# Reshaping a nanobody against a Pseudomonas DUF3077 protein

The starting design is a 121-residue nanobody that sits against the helices of a DUF3077 domain-containing protein from Pseudomonas. Its CDR3 lies along one helix, its CDR2 reaches toward the target's N-terminal region, and its framework meets the C-terminal tail. All structures and outcomes here are computed, not measured.

Target: MSEAIKAVSVIGNLSYAKLQPNSQRAIAVGAALELISNRVLSSASVHLSQELDNLSKYADQIQEALNTK

Starting nanobody: QVQLQESGGGLEQPGGSLRLSCATSGVTSSIVLVGWYRQAPGKQRELVATFFSNGITNYADFVEGRFTISRDNAKNTVYLQMNGLRPEDTAVYYCHALAFSERYHSVPQYWGQGTQVTVSS

Modelled complex:
Amino acid sequence: MSEAIKAVSVIGNLSYAKLQPNSQRAIAVGAALELISNRVLSSASVHLSQELDNLSKYADQIQEALNTK
Amino acid sequence: QVQLQESGGGLEQPGGSLRLSCATSGVTSSIVLVGWYRQAPGKQRELVATFFSNGITNYADFVEGRFTISRDNAKNTVYLQMNGLRPEDTAVYYCHALAFSERYHSVPQYWGQGTQVTVSS
Repeated sequence: MSEAIKAVSVIGNLSYAKLQPNSQRAIAVGAALELISNRVLSSASVHLSQELDNLSKYADQIQEALNTK
Repeated sequence: QVQLQESGGGLEQPGGSLRLSCATSGVTSSIVLVGWYRQAPGKQRELVATFFSNGITNYADFVEGRFTISRDNAKNTVYLQMNGLRPEDTAVYYCHALAFSERYHSVPQYWGQGTQVTVSS
């Protein structure tokens, strides 16, 4: 899982700001999936299916942070 | 909650080096990423470098291999090693983090107060 999440996050050697929008989203989704994976693995009370409902929200917040001016 | 405390800024000559530190405290296991932004007078704040919790790093193009972001988990501290400093690197540098909050069930942003870096010829 961690290697697959890293692979989704890796998009060449361009800086984040110069990436195409779909590539920026891929980084944010990769980071959100890592968050979800860590939460599910660290607590039995965290359910994967419920956390995946939050994937888009987490990715949005990560992109907002990376685009903060 | 997560708190960020920066240090290491100062005055340097072109070509010099500085190491910025960002000490993180609070619920640090919830951190998704830690990064550095900078803002020069009259300019927009811009992302410098990001360290994701899985160890992946990303740098702005203007870094050009001169800066290195790293993490010391034992000290809950993220560093920005700045080599080959130039006058255009003059700015306030802010530590920045995203961390999951159980209270809000979301990933809010946290900011340090900033540390001044001045590079004068």

Numbering is sequential along each chain, with no antibody scheme. The binder's V32, L98, F100 and V107 cover a largely greasy patch formed by the target's L35, Y58, I62 and A65. Each trial is compared with the reference, the best design so far, and every swap is in the binder.

## The rim of the greasy patch

Trial 1 makes two swaps, I to T at position 56 and E to L at position 102, and is probably far looser than the reference. Before, I56 rests on the target's K6 and E102 forms a salt bridge with the target's R39. Leucine cannot pair with that charge, but the variant has no reliable pose to show which swap matters.

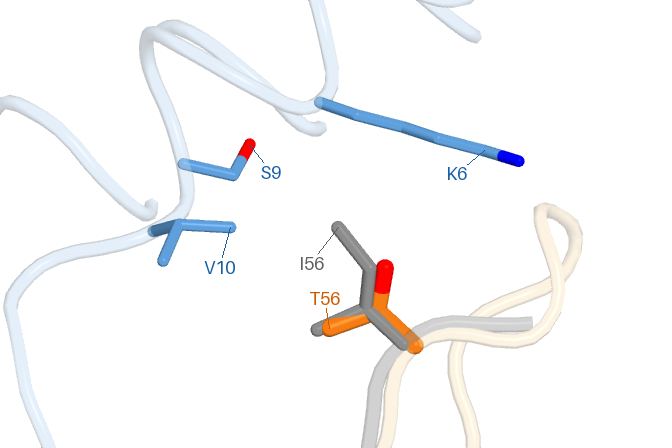
I to T at position 56, overlaid on the earlier pose near the target's K6, S9 and V10, with the old side chain gray, the new one orange and target residues blue. The close-ups each come from a single predicted structure, whose polar contacts are dashed; only those that persist from model to model count as bonds in the text.

Trial 2 changes S to R at position 53, I to V at 56 and H to P at 105, which sharply impairs predicted binding. H105 gives up its hydrogen bonds to the target's E51, N54 and Y58, and a bulky arginine arrives where serine only grazes the target. No convincing pose emerges to separate these effects.

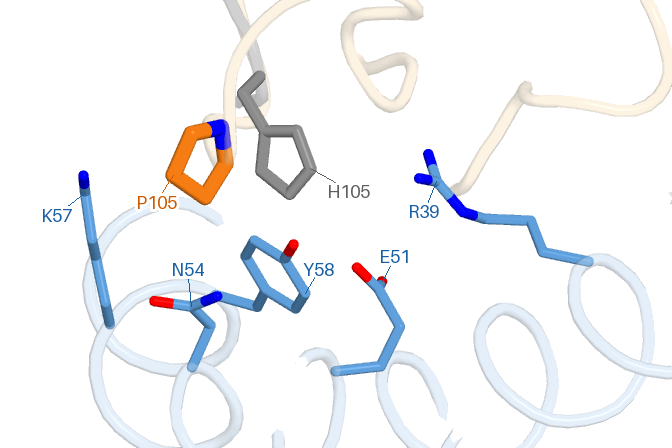
H to P at position 105, with the target's R39, E51, N54, K57 and Y58.

In trial 3, V to T at position 32, N to D at 54 and L to G at 98 likely diminish binding a great deal. The pose is uncertain, but the old contacts suggest reasons. V32 and L98 both cover the target's I62, so this strips nonpolar surface, while D54 would put an acid beside the target's E34.

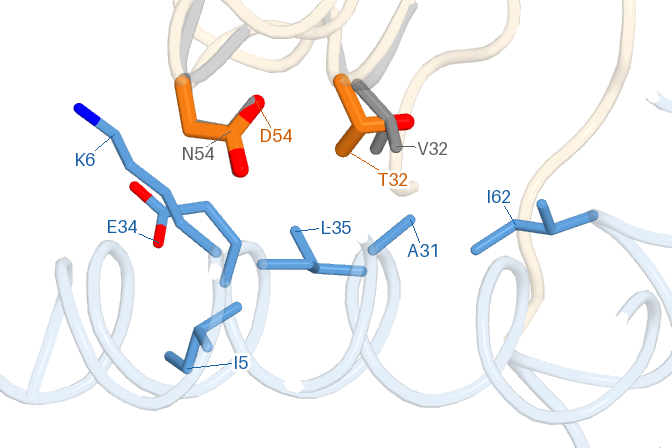
V to T at position 32 and N to D at 54, overlaid on the earlier pose with the target's K6, E34, L35 and I62.

## CDR2 and the far end of CDR3

Trial 4, F to L at position 52 with N to V at 58, produces tighter predicted binding and becomes the reference. The binder's N58 hydrogen-bonds to the backbone of the target's Y16, whereas V58 packs against that residue. L52 only brushes the target's I27 and A31, which phenylalanine covers. Valine's nonpolar contact may therefore be the gain, though neither swap is tested alone.

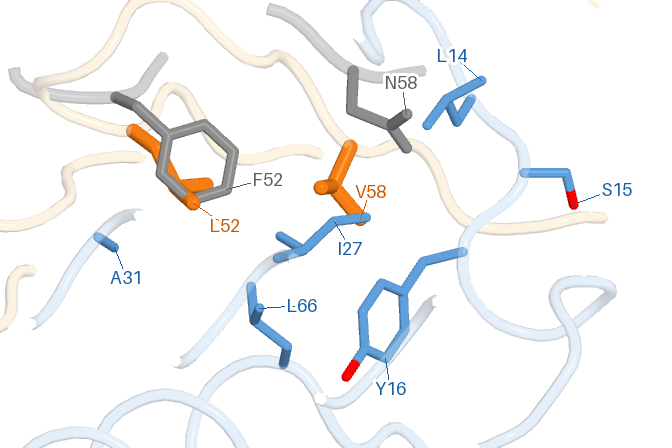
F to L at position 52 and N to V at 58, with the target's L14, Y16, I27, A31 and L66.

Trial 5 tries L to F at position 52 and H to G at 105, and is probably much looser than the reference. F52 packs on the target's I27, A31 and L66. Glycine, however, loses histidine's side-chain hydrogen bonds, and the binder's E102 loses its salt bridge, suggesting a less securely held CDR3.

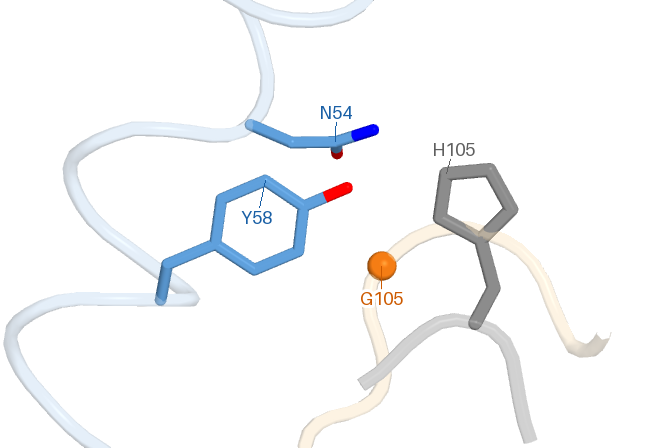
H to G at position 105, with the old binder overlaid on the new pose beside the target's N54 and Y58.

Trial 6 combines L to F at position 52, H to G at 105 and V to L at 107, which boosts predicted binding. All are carried forward. Only L107 distinguishes this from trial 5, so it earns the credit in this setting. Where valine touches the target's Q61, leucine also reaches L35, Y58 and I62. That deeper packing plausibly anchors the loop without histidine, and the E102 salt bridge survives.

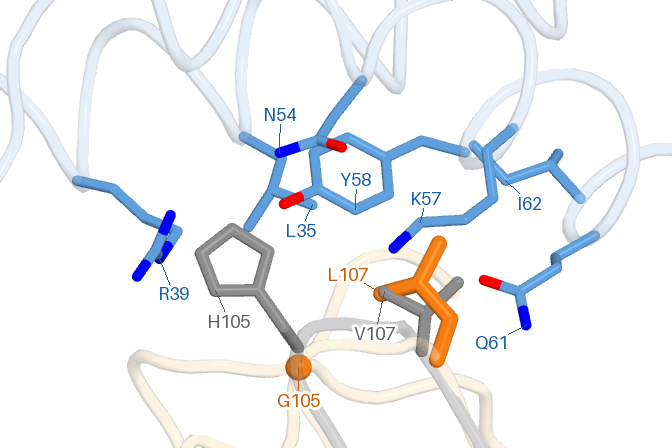
V to L at position 107 and H to G at 105, with the target's L35, K57, Y58, Q61 and I62.

## The middle of CDR3

In trial 7, S to D at position 101 and R to E at 103 likely enhance binding, and this becomes the reference. Neither position touches the target steadily, before or after. The binder's Y37 gains a hydrogen bond to the backbone of the target's T68, but local contacts do not explain the result. A more negative loop might suit the target's R39 and K57.

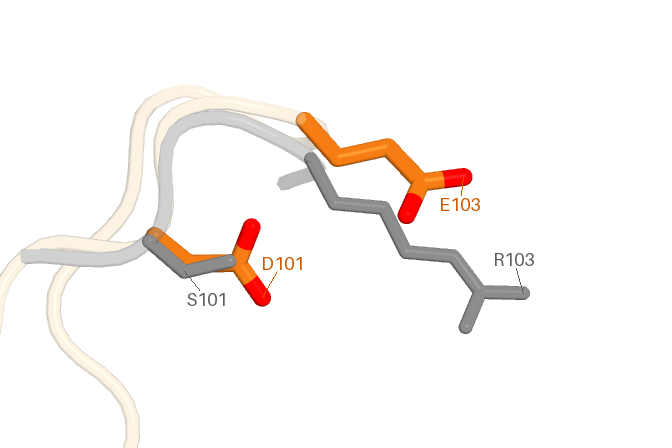
S to D at position 101 and R to E at 103, with no target residue close enough to draw.

## The nonpolar core and its neighbors

Trial 8 swaps V to I at position 32, F to M at 52 and L to P at 107, producing far looser predicted binding and no dependable pose. All three original residues pack on nonpolar target side chains. Proline is a natural suspect, since it lacks both leucine's reach and a backbone NH for hydrogen bonding.

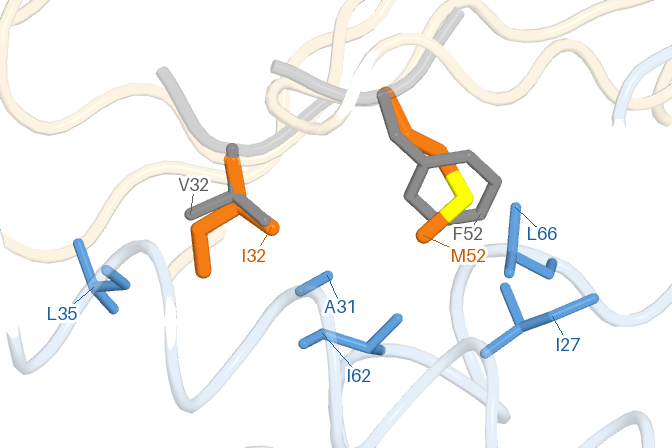
F to M at position 52 and V to I at 32, with the target's I27, A31, L35, I62 and L66.

Trial 9 reverts V to N at position 58 and L to V at 107, and is probably much looser than the reference. No pose is trustworthy. The reversions remove side chains that pack on the target's L14 and Y16 and on its greasy patch. The starting design has both older residues, but it also has H105 to help hold CDR3.

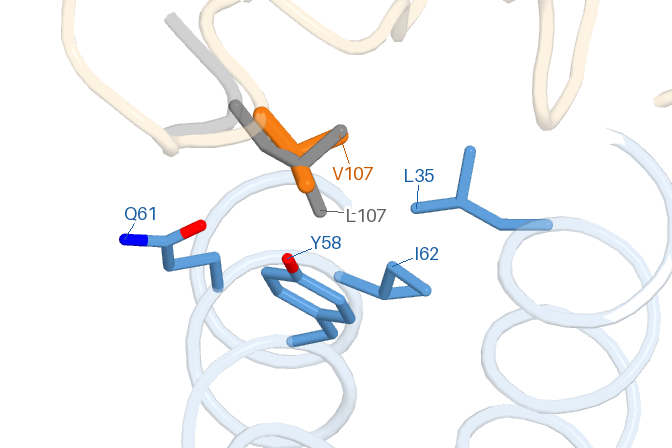
L to V at position 107, with the target's L35, Y58, Q61 and I62.

In trial 10, L to F at position 33, S to P at 53 and Y to F at 59 severely impair predicted binding. F33 adds packing on the target's I62, A65 and L66, P53 has no steady contact, and F59 keeps tyrosine's backbone pairing with the target's L14 and Y16. Yet the binder's G105 and L107 lose their backbone hydrogen bonds, so the new ring may be nudging CDR3 aside.

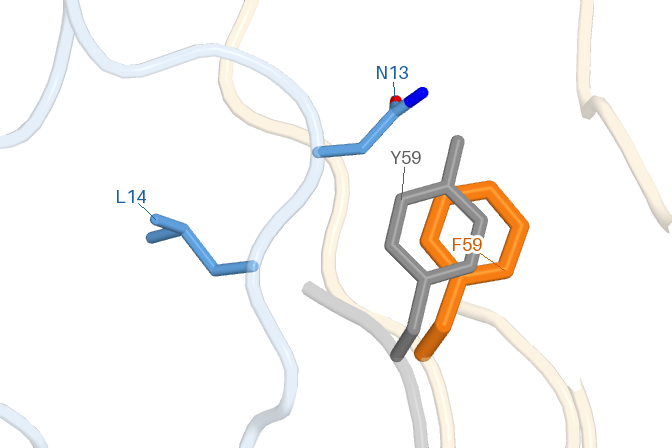
Y to F at position 59, with the target's N13 and L14.

Trial 11, L to I at position 98 with G to L at 105, likely diminishes binding, though less drastically. L105 keeps the backbone bond to the target's K57 but adds no packing. I98 still touches the target's A65 but loses I62, perhaps because isoleucine branches closer to the backbone.

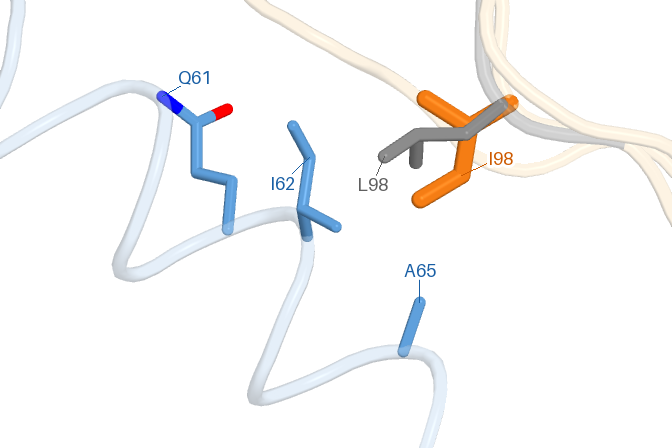
L to I at position 98, with the target's Q61, I62 and A65.

Trial 12 changes Y to L at position 59, L to R at 98 and L to P at 107, giving far looser predicted binding. The pose cannot be resolved. Both original leucines cover the target's I62, and a charge and a proline are plausibly poor substitutes there.

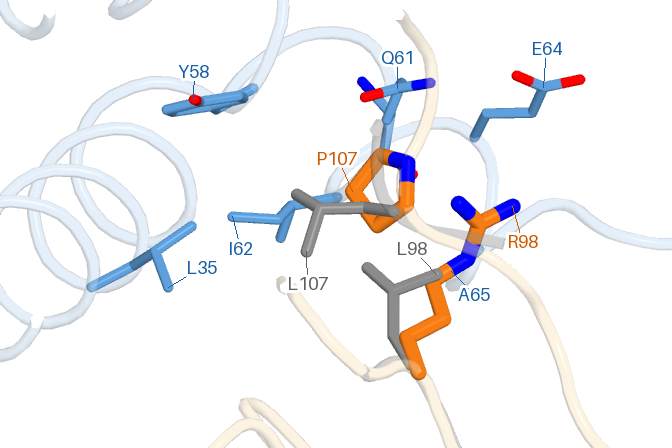
L to P at position 107 and L to R at 98, overlaid on the earlier pose with the target's L35, Y58, Q61, I62 and A65.

## The flanks of CDR2 and CDR3

Trial 13, T to E at position 50 with I to S at 56, is probably far looser than the reference. E50 still meets the target's L66, but brings a charge against a greasy side chain. I56, which by now packs on the target's I5 and S9, becomes a serine that merely skims V10. Either mismatch could contribute.

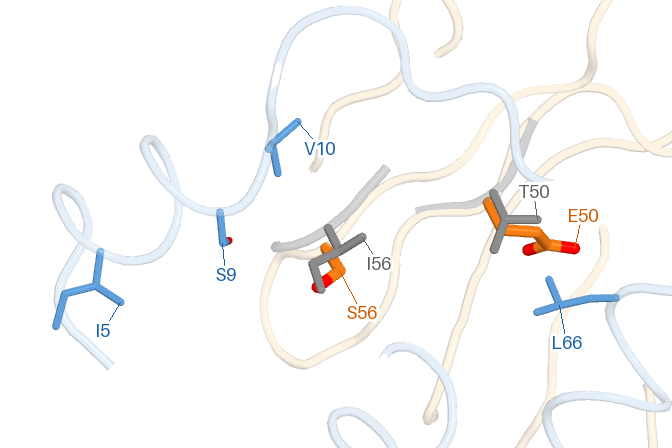
I to S at position 56 and T to E at 50, with the target's I5, S9, V10 and L66.

In trial 14, G to P at position 105 and L to I at 107 greatly impair predicted binding. I107 keeps leucine's partners, while P105 loses the backbone bond to the target's K57. Framework contacts with the target's L66, T68 and K69 also drop away, hinting that the binder shifts.

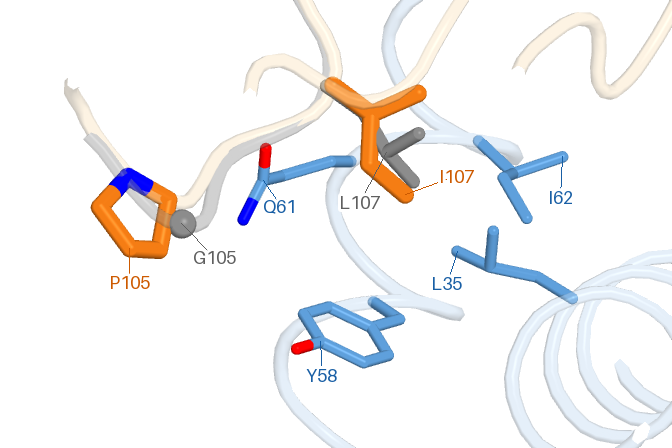
L to I at position 107 and G to P at 105, with the target's L35, Y58, Q61 and I62.

Trial 15 swaps L to Y at position 98 and F to M at 100, which likely diminishes binding sharply. No credible pose remains. Tyrosine may crowd the space over the target's I62 and A65, and methionine lacks the flat ring that rests on the target's L35, R39 and Y58.

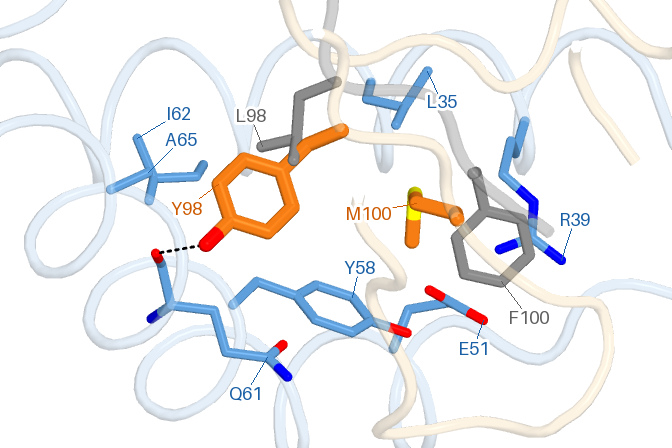
F to M at position 100 and L to Y at 98, with the target's L35, R39, Y58, I62 and A65.

Trial 16 changes I to L at position 56, G to P at 105 and S to R at 106, producing much looser predicted binding. L56 trades the target's I5 for V8 and I27, and R106, like serine, only grazes the target's Q61. P105 finds new contacts, but the bond to the target's K57 and the binder's E102 salt bridge both vanish. Proline may be reshaping the loop.

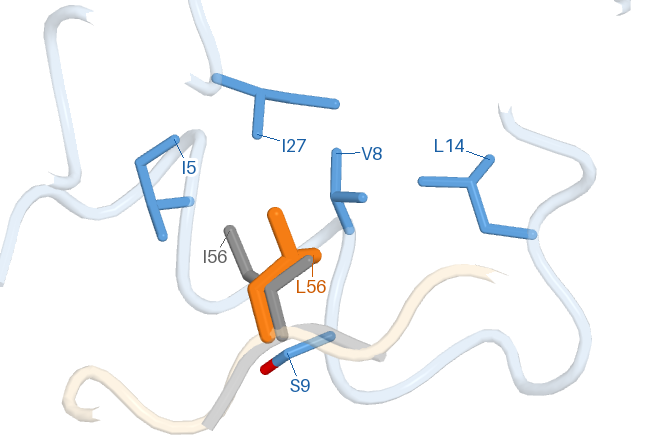
I to L at position 56, with the target's I5, V8, S9, L14 and I27.

## The whole interface

The best design comes from trial 7. It has a confidently modelled interface and is predicted to bind far better than the start, carrying V58, D101, E103, G105 and L107.

Final nanobody: QVQLQESGGGLEQPGGSLRLSCATSGVTSSIVLVGWYRQAPGKQRELVATFFSNGITVYADFVEGRFTISRDNAKNTVYLQMNGLRPEDTAVYYCHALAFDEEYGSLPQYWGQGTQVTVSS

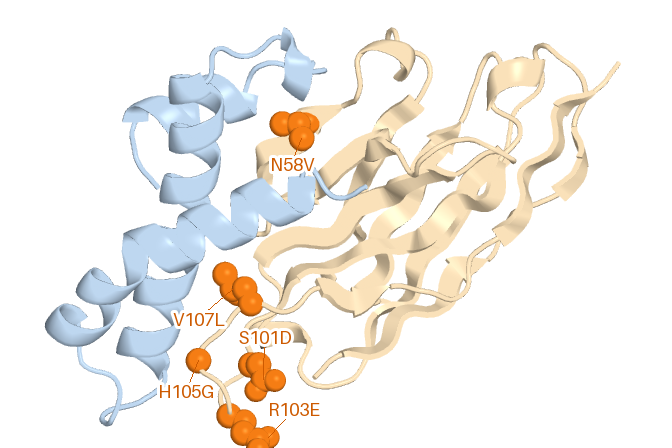
The final complex, with the target pale blue, the binder pale orange and side chains that differ from the start as orange spheres.

The predictions favor well-fitted nonpolar cover over the target's L35, Y58, I62 and A65, supplied by the binder's V32, L98, F100 and L107. Leucine at 107, alongside G105, has the most direct support. In CDR2, they favor F52 against the target's I27, A31 and L66, I56 against its I5, and V58 against its L14 and Y16.

Around that core, the favored design keeps backbone pairing at the binder's Y59, framework contacts with the target's tail, and an acidic CDR3 whose E102 pairs with the target's R39. The predictions argue against proline at 105 or 107, charged or polar replacements facing greasy surfaces, and reshaping L98. Those swaps always come with others, so these warnings rest on patterns across trials.